User: My target is a bacterial DUF7718 domain-containing protein, possibly just one domain of it.

Target: MSNKKTEYVIRIGHLDRYRHLHISEKGKIIYFRIQYETKVGNTWYPVVRYDTAHGYAHRDILNIRGVIKKTPLFNQNYNDALTFAENDLKSNWQYYKKRFLEEENG

Starting minibinder: QEETPMSPEERAYQEAAARAMGLTVDQTIRIRIENDDGTRTVRVAPAPKSFDGVEAWVAQVEAEQ

Co-folded model of the target and the binder:
């Protein structure tokens, strides 16, 4: 029985980055946590996070005070859930950023 | 909340690797793979220009482990 934990961070802009962690066992994803982060002032904030921390895949939408909405991803194994999640963040991080900054101004 | 802590040694490693490549740290990507037995692989490379490039590189590094 061997697990691998893989972690990396990608800068996607001066103030924007993607953080990725997963644990796999023979190609099967058994845990993941990925998130898009933006820098406001001197602080990096998570904006959107997908993770399996509670035993199922879900998306968190955050503001500066924490999670404001949690949405389950019920109909996918973790490999498919992670693929979906990565595609969502890759395609939509700018939209999530706009919503995050609008919440700060509201 | 906080990014996963990078040890001072891992940060120094990425900084040294970036310098050897003539790049800034932000122009590089670092991957860490940790196995059950506690062994670790850390690789640093010039950051690919696209998410697809990153995914390909990550897959290559994982396959080598």
């Amino acid at each position: 029985m061997s697990n691998k934990k893989t972690e990396y961070v990608i800068r996607i802009g001066h103030l924007d980055r993607y953080r990725h962690l997963h644990i796999s066992e023979k190609g099967k994803i058994i845990y993941f946590r990925i998130q898009y982060e933006t820098k406001v002032g001197n602080t990096w904030y998570p904006v959107v996070r997908y993770d399996t921390a509670h035993g199922y895949a879900h998306r968190d939408i955050l503001n500066i005070r924490g999670v404001i909405k949690k949405t389950p991803l019920f109909n996918q194994n973790y490999n498919d859930a992670l693929t979906f999640a990565e595609n969502d963040l890759k395609s939509n991080w700018q939209y999530y950023k706009k919503r995050f900054l609008e919440e700060e101004n509201g | 909340q906080e990014e996963t802590p990078m040890s001072p040694e891992e940060r120094a490693y990425q900084e040294a690797a970036a310098r050897a490549m003539g790049l800034t740290v932000d122009q590089t990507i670092r991957i860490r793979i940790e196995n059950d037995d506690g062994t670790r692989t850390v690789r640093v490379a010039p950051a690919p220009k696209s998410f697809d490039g990153v995914e390909a590189w990550v897959a290559q590094v994982e396959a080598e482990q």

Where does the binder sit?

Advisor: The site centres on a target strand running from K4 to I12, with neighbouring strands and a helix bearing E86 and K90. The binder pairs its first strand with target K5 and E7 and lays its second helix over target Y8 and I10. All structures and outcomes here are computed, not measured.

User: Compare each round of binder substitutions with the incumbent, the best design so far. What does D26L/I31M do?

Advisor: Predicted affinity is much lower. L26 still touches target R11 but cannot form aspartate's salt bridge, while M31 keeps the contacts with target T6 and Y8. Salt bridges from binder E3 to target R19 and binder E55 to target K90 also disappear. Lost charge pairing may matter, though neither substitution is isolated.

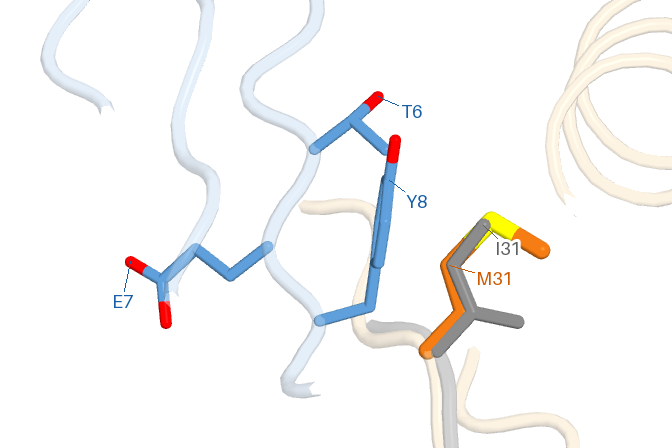
I31M beside target T6, E7 and Y8, with the old side chain gray, the new one orange and target residues blue. Here and below, any dashes link polar atoms that lie close in one sampled model; only those that persist from model to model count as bonds in the text.

User: What about V54Y?

Advisor: It is predicted to be tolerated, without displacing the incumbent. On the second helix, tyrosine keeps valine's contacts with target Y8 and I10 and reaches Y18. Target I10 gains binder I29 and P48 but loses F51, so the changes may cancel.

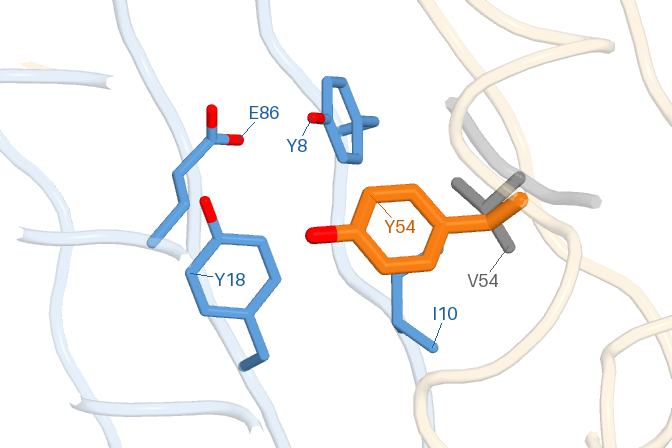
V54Y with target Y8, I10, Y18 and E86.

User: And I29L/D36H?

Advisor: Computed binding goes down. L29 settles against target Y8, which isoleucine only grazed. In the loop, H36 keeps backbone pairing with target N3 but loses aspartate's additional hydrogen bond there and its packing against S2 and N3, plausibly the greater cost.

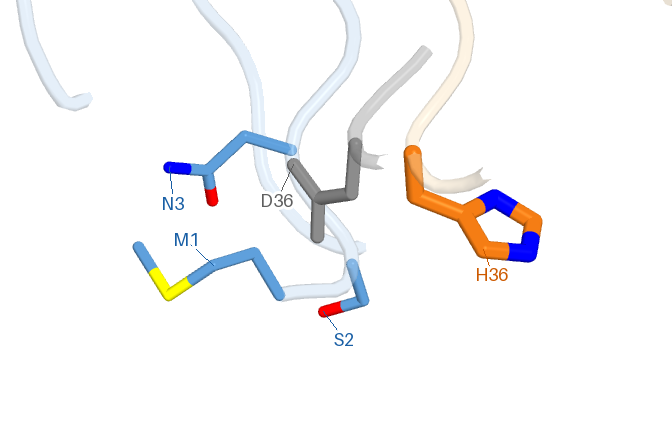
D36H with target M1, S2 and N3.

User: How does T4D fare?

Advisor: It is predicted to be severely damaging. Binder T4, in the N-terminal loop, only brushes target E7, and the variant cannot be placed reliably. Repulsion between aspartate and E7 is possible, but there are no dependable contacts to show it.

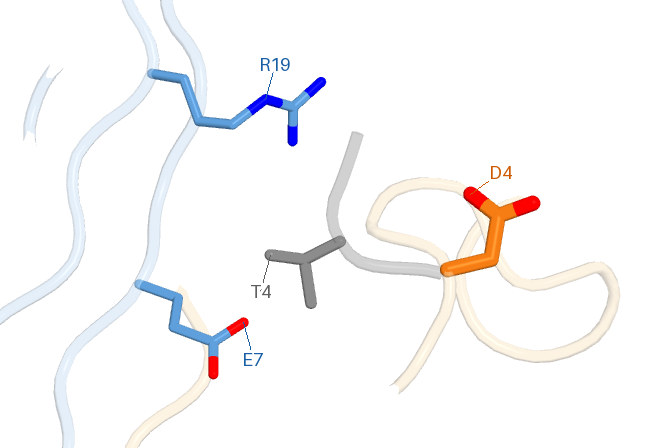
T4D, laid onto the earlier design's pose, with target E7 and R19.

User: And T4Y at the same position?

Advisor: Predicted affinity hardly moves, so threonine stays. The ring lies against target E7, R19 and L21, but binder E3 loses its salt bridge to R19, perhaps offsetting the added packing.

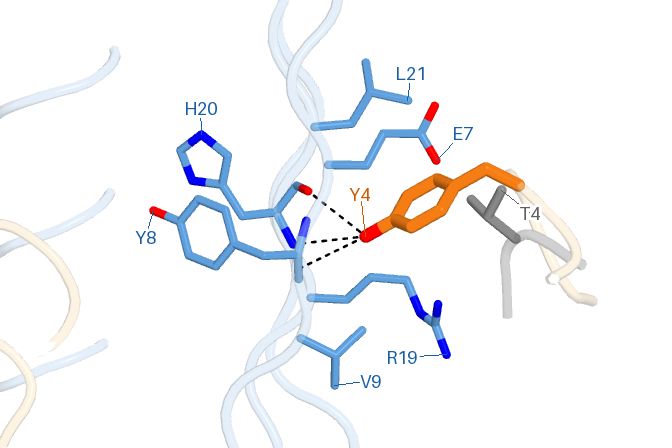
T4Y with target E7, Y8, V9, R19, H20 and L21.

User: What happens with V54M?

Advisor: The modelled interaction gets much weaker. Methionine touches target I10 and Y18 but gives up Y8, which both valine and tyrosine contact, suggesting that Y8 matters here. Binder F51 also leaves target I10, and binder E55 loses its bridge to target K90.

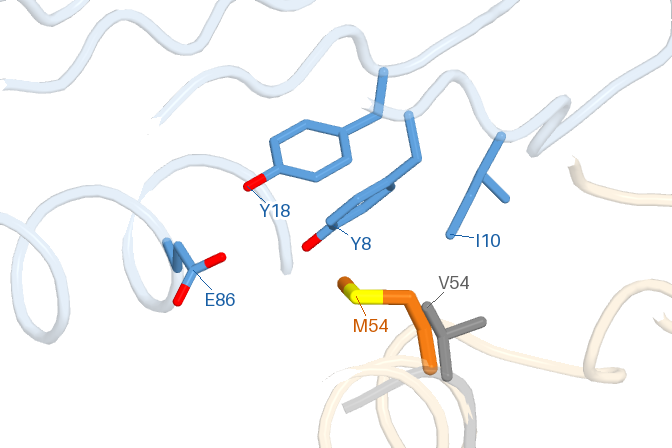
V54M with target Y8, I10, Y18 and E86.

User: What does E55K do?

Advisor: Computed binding goes up, making this the incumbent. Binder E55 bridged to target K90 but sat near the like charge of target E86. Lysine instead forms a salt bridge with E86 and a hydrogen bond to target Y8. Turning repulsion into attraction probably explains the gain.

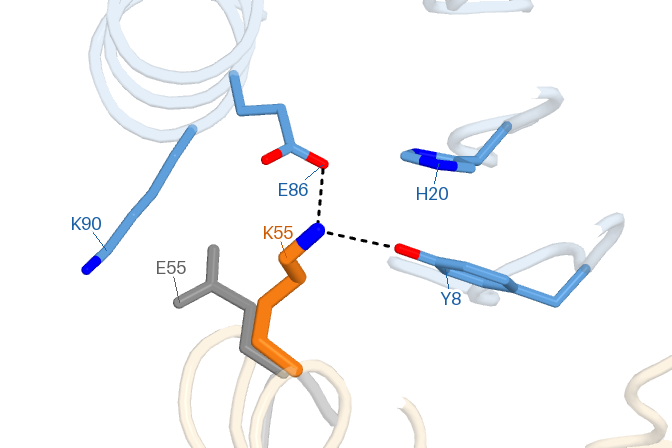
E55K with target Y8, H20, E86 and K90.

User: How about Q1W/I33Q?

Advisor: Predicted affinity is lower. Binder Q1 rested against target I23 and Y31, with a backbone hydrogen bond to Y31; tryptophan lies against target R33 instead. Binder Q33 keeps contact with target K4 and adds a hydrogen bond to T6. Either the lost terminal contacts or the more polar strand residue could be responsible.

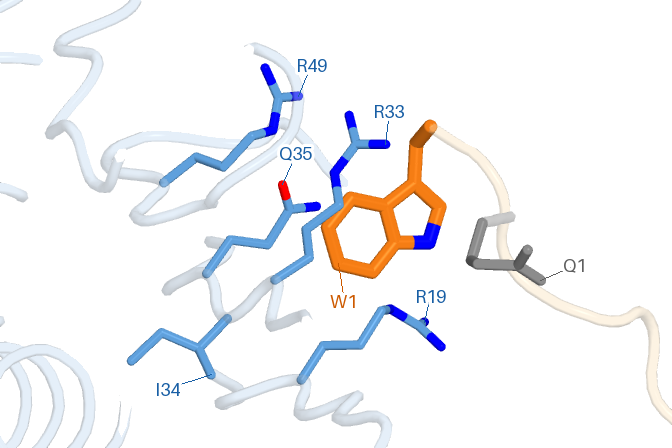
Q1W, with the old binder laid onto the new pose, near target R19, R33, I34, Q35 and R49.

User: And E3F/I31V?

Advisor: The modelled interaction gets stronger, and both substitutions carry forward. F3 trades glutamate's salt bridge with target R19 for broad packing across R19, H20, L21, R33, I34 and Q35, while binder E2 gains a bridge to target R33. V31 keeps target Y8 but loses T6. The aromatic ring seems the likelier contributor, although this round does not separate them.

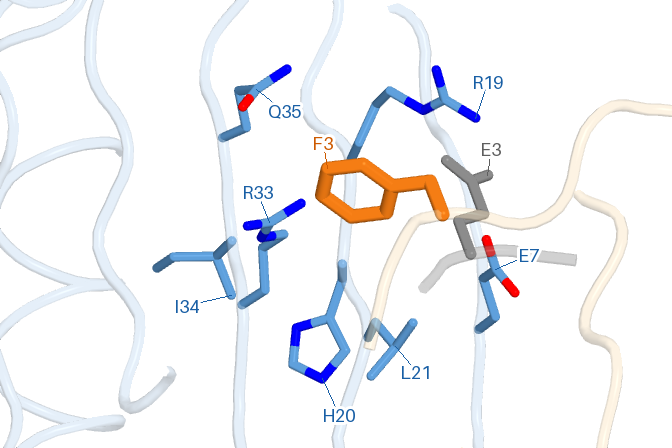
E3F with target E7, R19, H20, L21, R33, I34 and Q35.

User: What comes of R32E/Q65F?

Advisor: Computed binding stays level, and the incumbent remains. Position 32 keeps its backbone hydrogen bond with target E7, which needs no particular side chain. Position 65 only skims target K4 with either residue.

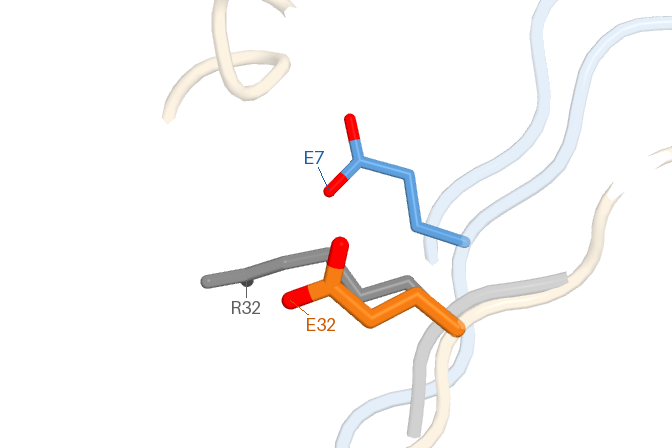
R32E with target E7.

User: How does D26P/I33V compare?

Advisor: Computed binding goes down steeply. In the loop, proline loses aspartate's salt bridge with target R11 and makes no lasting contact of its own. On the strand, V33 keeps target K4 and adds T6. The binder also shifts: its V25 and Q27 reach target G13 and R11, while its Q1 leaves target I23 and Y31. The lost charge or proline's rigid backbone may be responsible, though neither substitution is isolated.

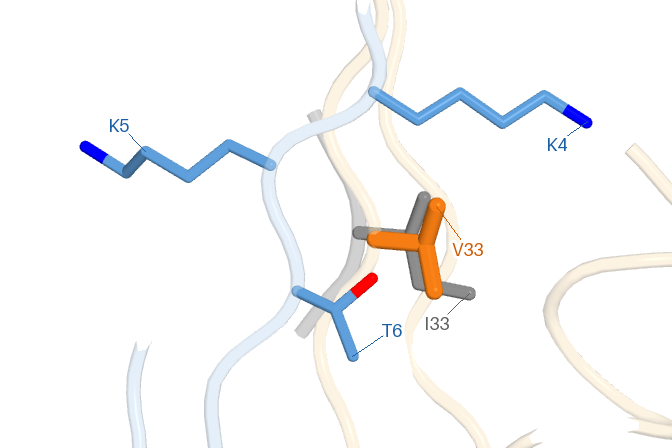
I33V with target K4, K5 and T6.

User: What about R30M/A45R?

Advisor: The pair is predicted to be advantageous and joins the incumbent. Its own contacts do not explain why: position 30 only grazes target E7, Y8 and V9 before and after, and position 45, on the second strand, has no lasting target contact. Elsewhere, binder T4 gains a hydrogen bond to target K5, and binder I33 reaches target T6.

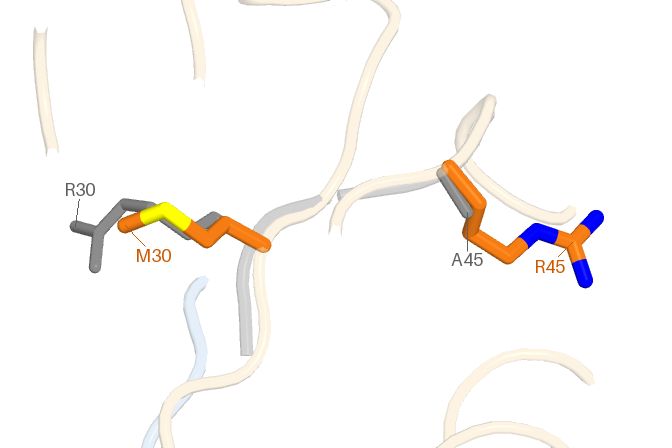
R30M/A45R, with no target residue close enough to be drawn.

User: And D26E?

Advisor: Predicted affinity is essentially unchanged, so aspartate stays. The longer glutamate preserves the salt bridge with target R11 and adds packing against it, suggesting that either acid suits this loop. Binder E62 loses its backbone hydrogen bond to target K4.

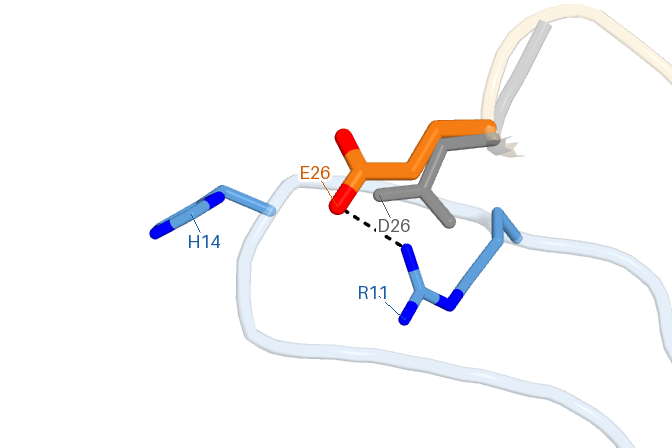
D26E with target R11 and H14.

User: How does R11I/F51W fare?

Advisor: It is predicted to be tolerated, but is not carried forward. Binder position 11 makes no steady contact either way. W51 keeps phenylalanine's contacts with target I10, I12, Y18 and K90 and adds L89. Lost packing between binder E34 and target K5, and the lost bond from binder E62 to target K4, may balance that.

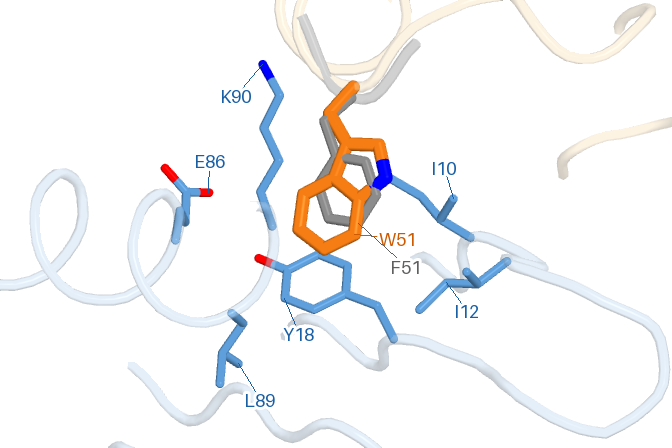
F51W with target I10, I12, Y18, E86, L89 and K90.

User: What does R32K/E34R do?

Advisor: The modelled interaction is about as strong, leaving the incumbent in place. Salt bridges to target E7 and K5 vanish, and binder R34 brings a like charge near K5. Both positions retain their backbone hydrogen bonds, so strand pairing appears to matter more than these charges.

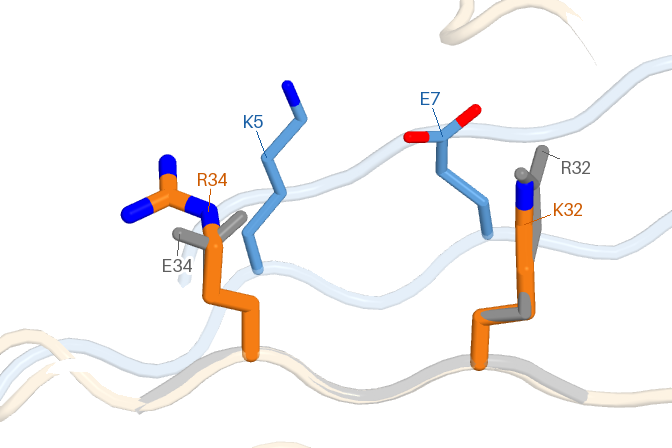
R32K/E34R with target K5 and E7.

User: And I29V?

Advisor: Computed binding holds steady, and isoleucine stays. It only brushes target Y8, V9 and I10, so valine probably gives up little by falling short of I10.

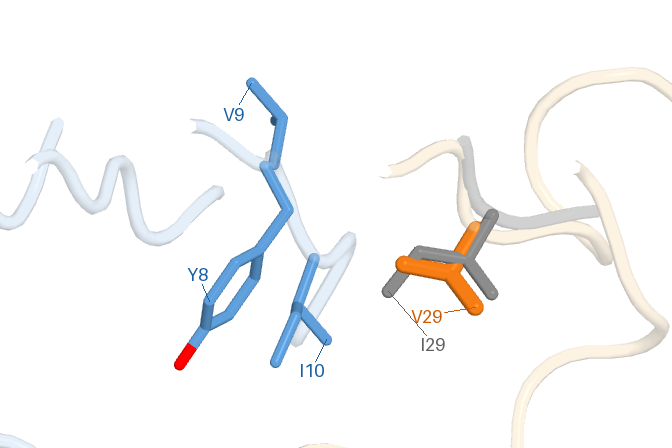
I29V with target Y8, V9 and I10.

User: What happens with F3L/R32D?

Advisor: Predicted affinity is far lower. Leucine retains only target R19 and Q35 from phenylalanine's patch, and neighbouring binder Q1 and E2 lose contacts too. D32 keeps backbone pairing with target E7 but replaces the salt bridge with a like charge. Since an acid at 32 was tolerated in R32E/Q65F, losing the ring is the likelier cause.

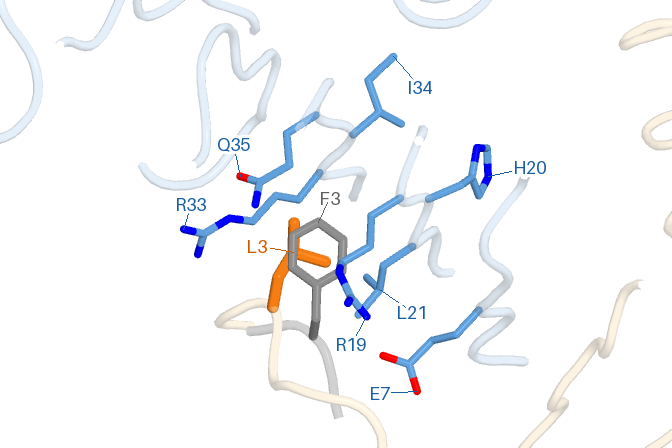
F3L with target E7, R19, H20, L21, R33, I34 and Q35.

User: How about D26W/V54W?

Advisor: The modelled interaction gets weaker. W26 touches target R11 without the salt bridge. W54 adds target Y18 to valine's Y8 and I10, but binder F51 loses I10 and Y18. Lost charge pairing and crowding could both contribute.

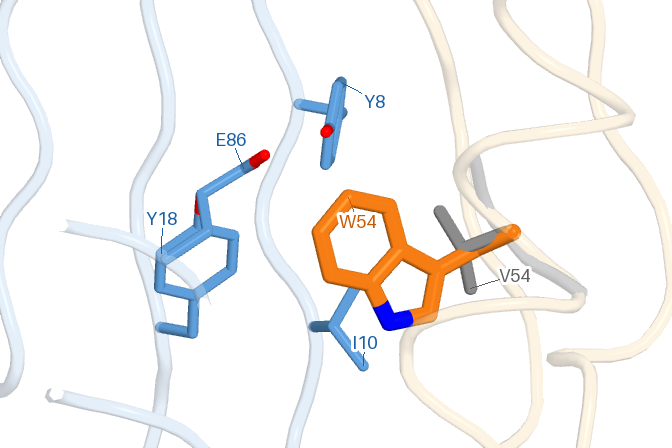
V54W with target Y8, I10, Y18 and E86.

User: And V58H?

Advisor: Computed binding goes down sharply. Valine sat against target Y8, whereas histidine meets L82 and E86 on the target helix. Binder F51 leaves target I10, and binder T4 and I33 lose their contacts with target K5 and T6. Despite new contacts elsewhere, the larger, more polar side chain seems to unsettle the interface.

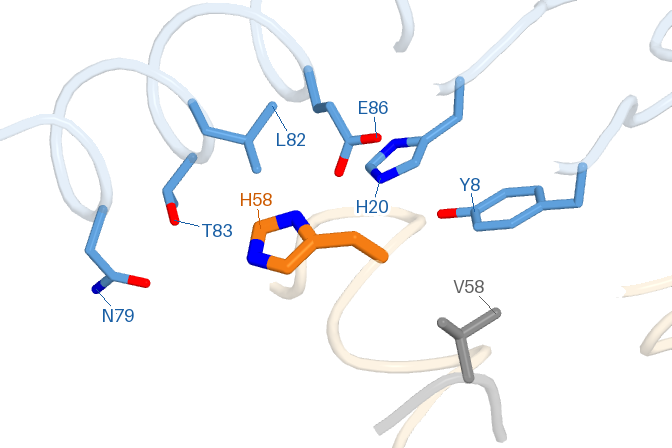
V58H, with the old binder laid onto the new pose, near target Y8, H20, N79, L82, T83 and E86.

User: Which design is best overall?

Advisor: The one carrying E3F/R30M/I31V/A45R/E55K. Its predicted affinity is much higher than the starting design's, and its interface is modelled with confidence.

Final sequence: QEFTPMSPEERAYQEAAARAMGLTVDQTIMVRIENDDGTRTVRVRPAPKSFDGVKAWVAQVEAEQ

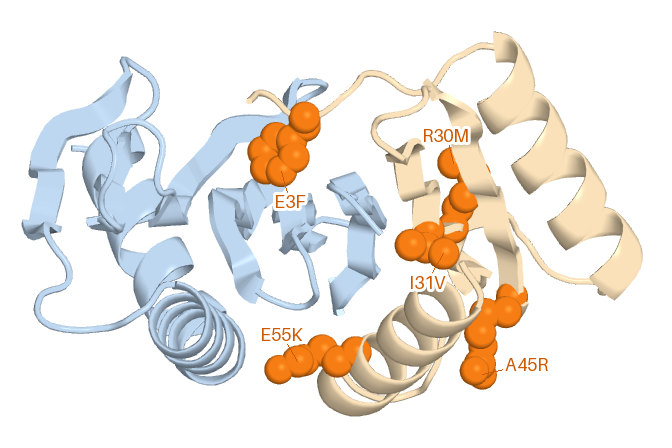
The whole final complex, target pale blue and binder pale orange, with side chains that differ from the start as orange spheres.

User: What does this target want from a binder?

Advisor: The predictions favor backbone pairing from binder positions 32, 34 and 36 to target E7, K5 and N3, with some freedom of charge at 32 and 34. They favor phenylalanine at 3 against the patch around target R19 and L21, an aromatic at 51 against target I10 and I12, and valines at 31, 54 and 58 around target Y8, with tyrosine tolerated at 54. The preferred charges are an acid at 26 for target R11 and lysine at 55 for target E86.

They disfavor aspartate at 4, methionine at 54 and histidine at 58. On the less certain evidence of paired substitutions, they also argue against removing the binder's Q1, F3, D36 or the acid at 26.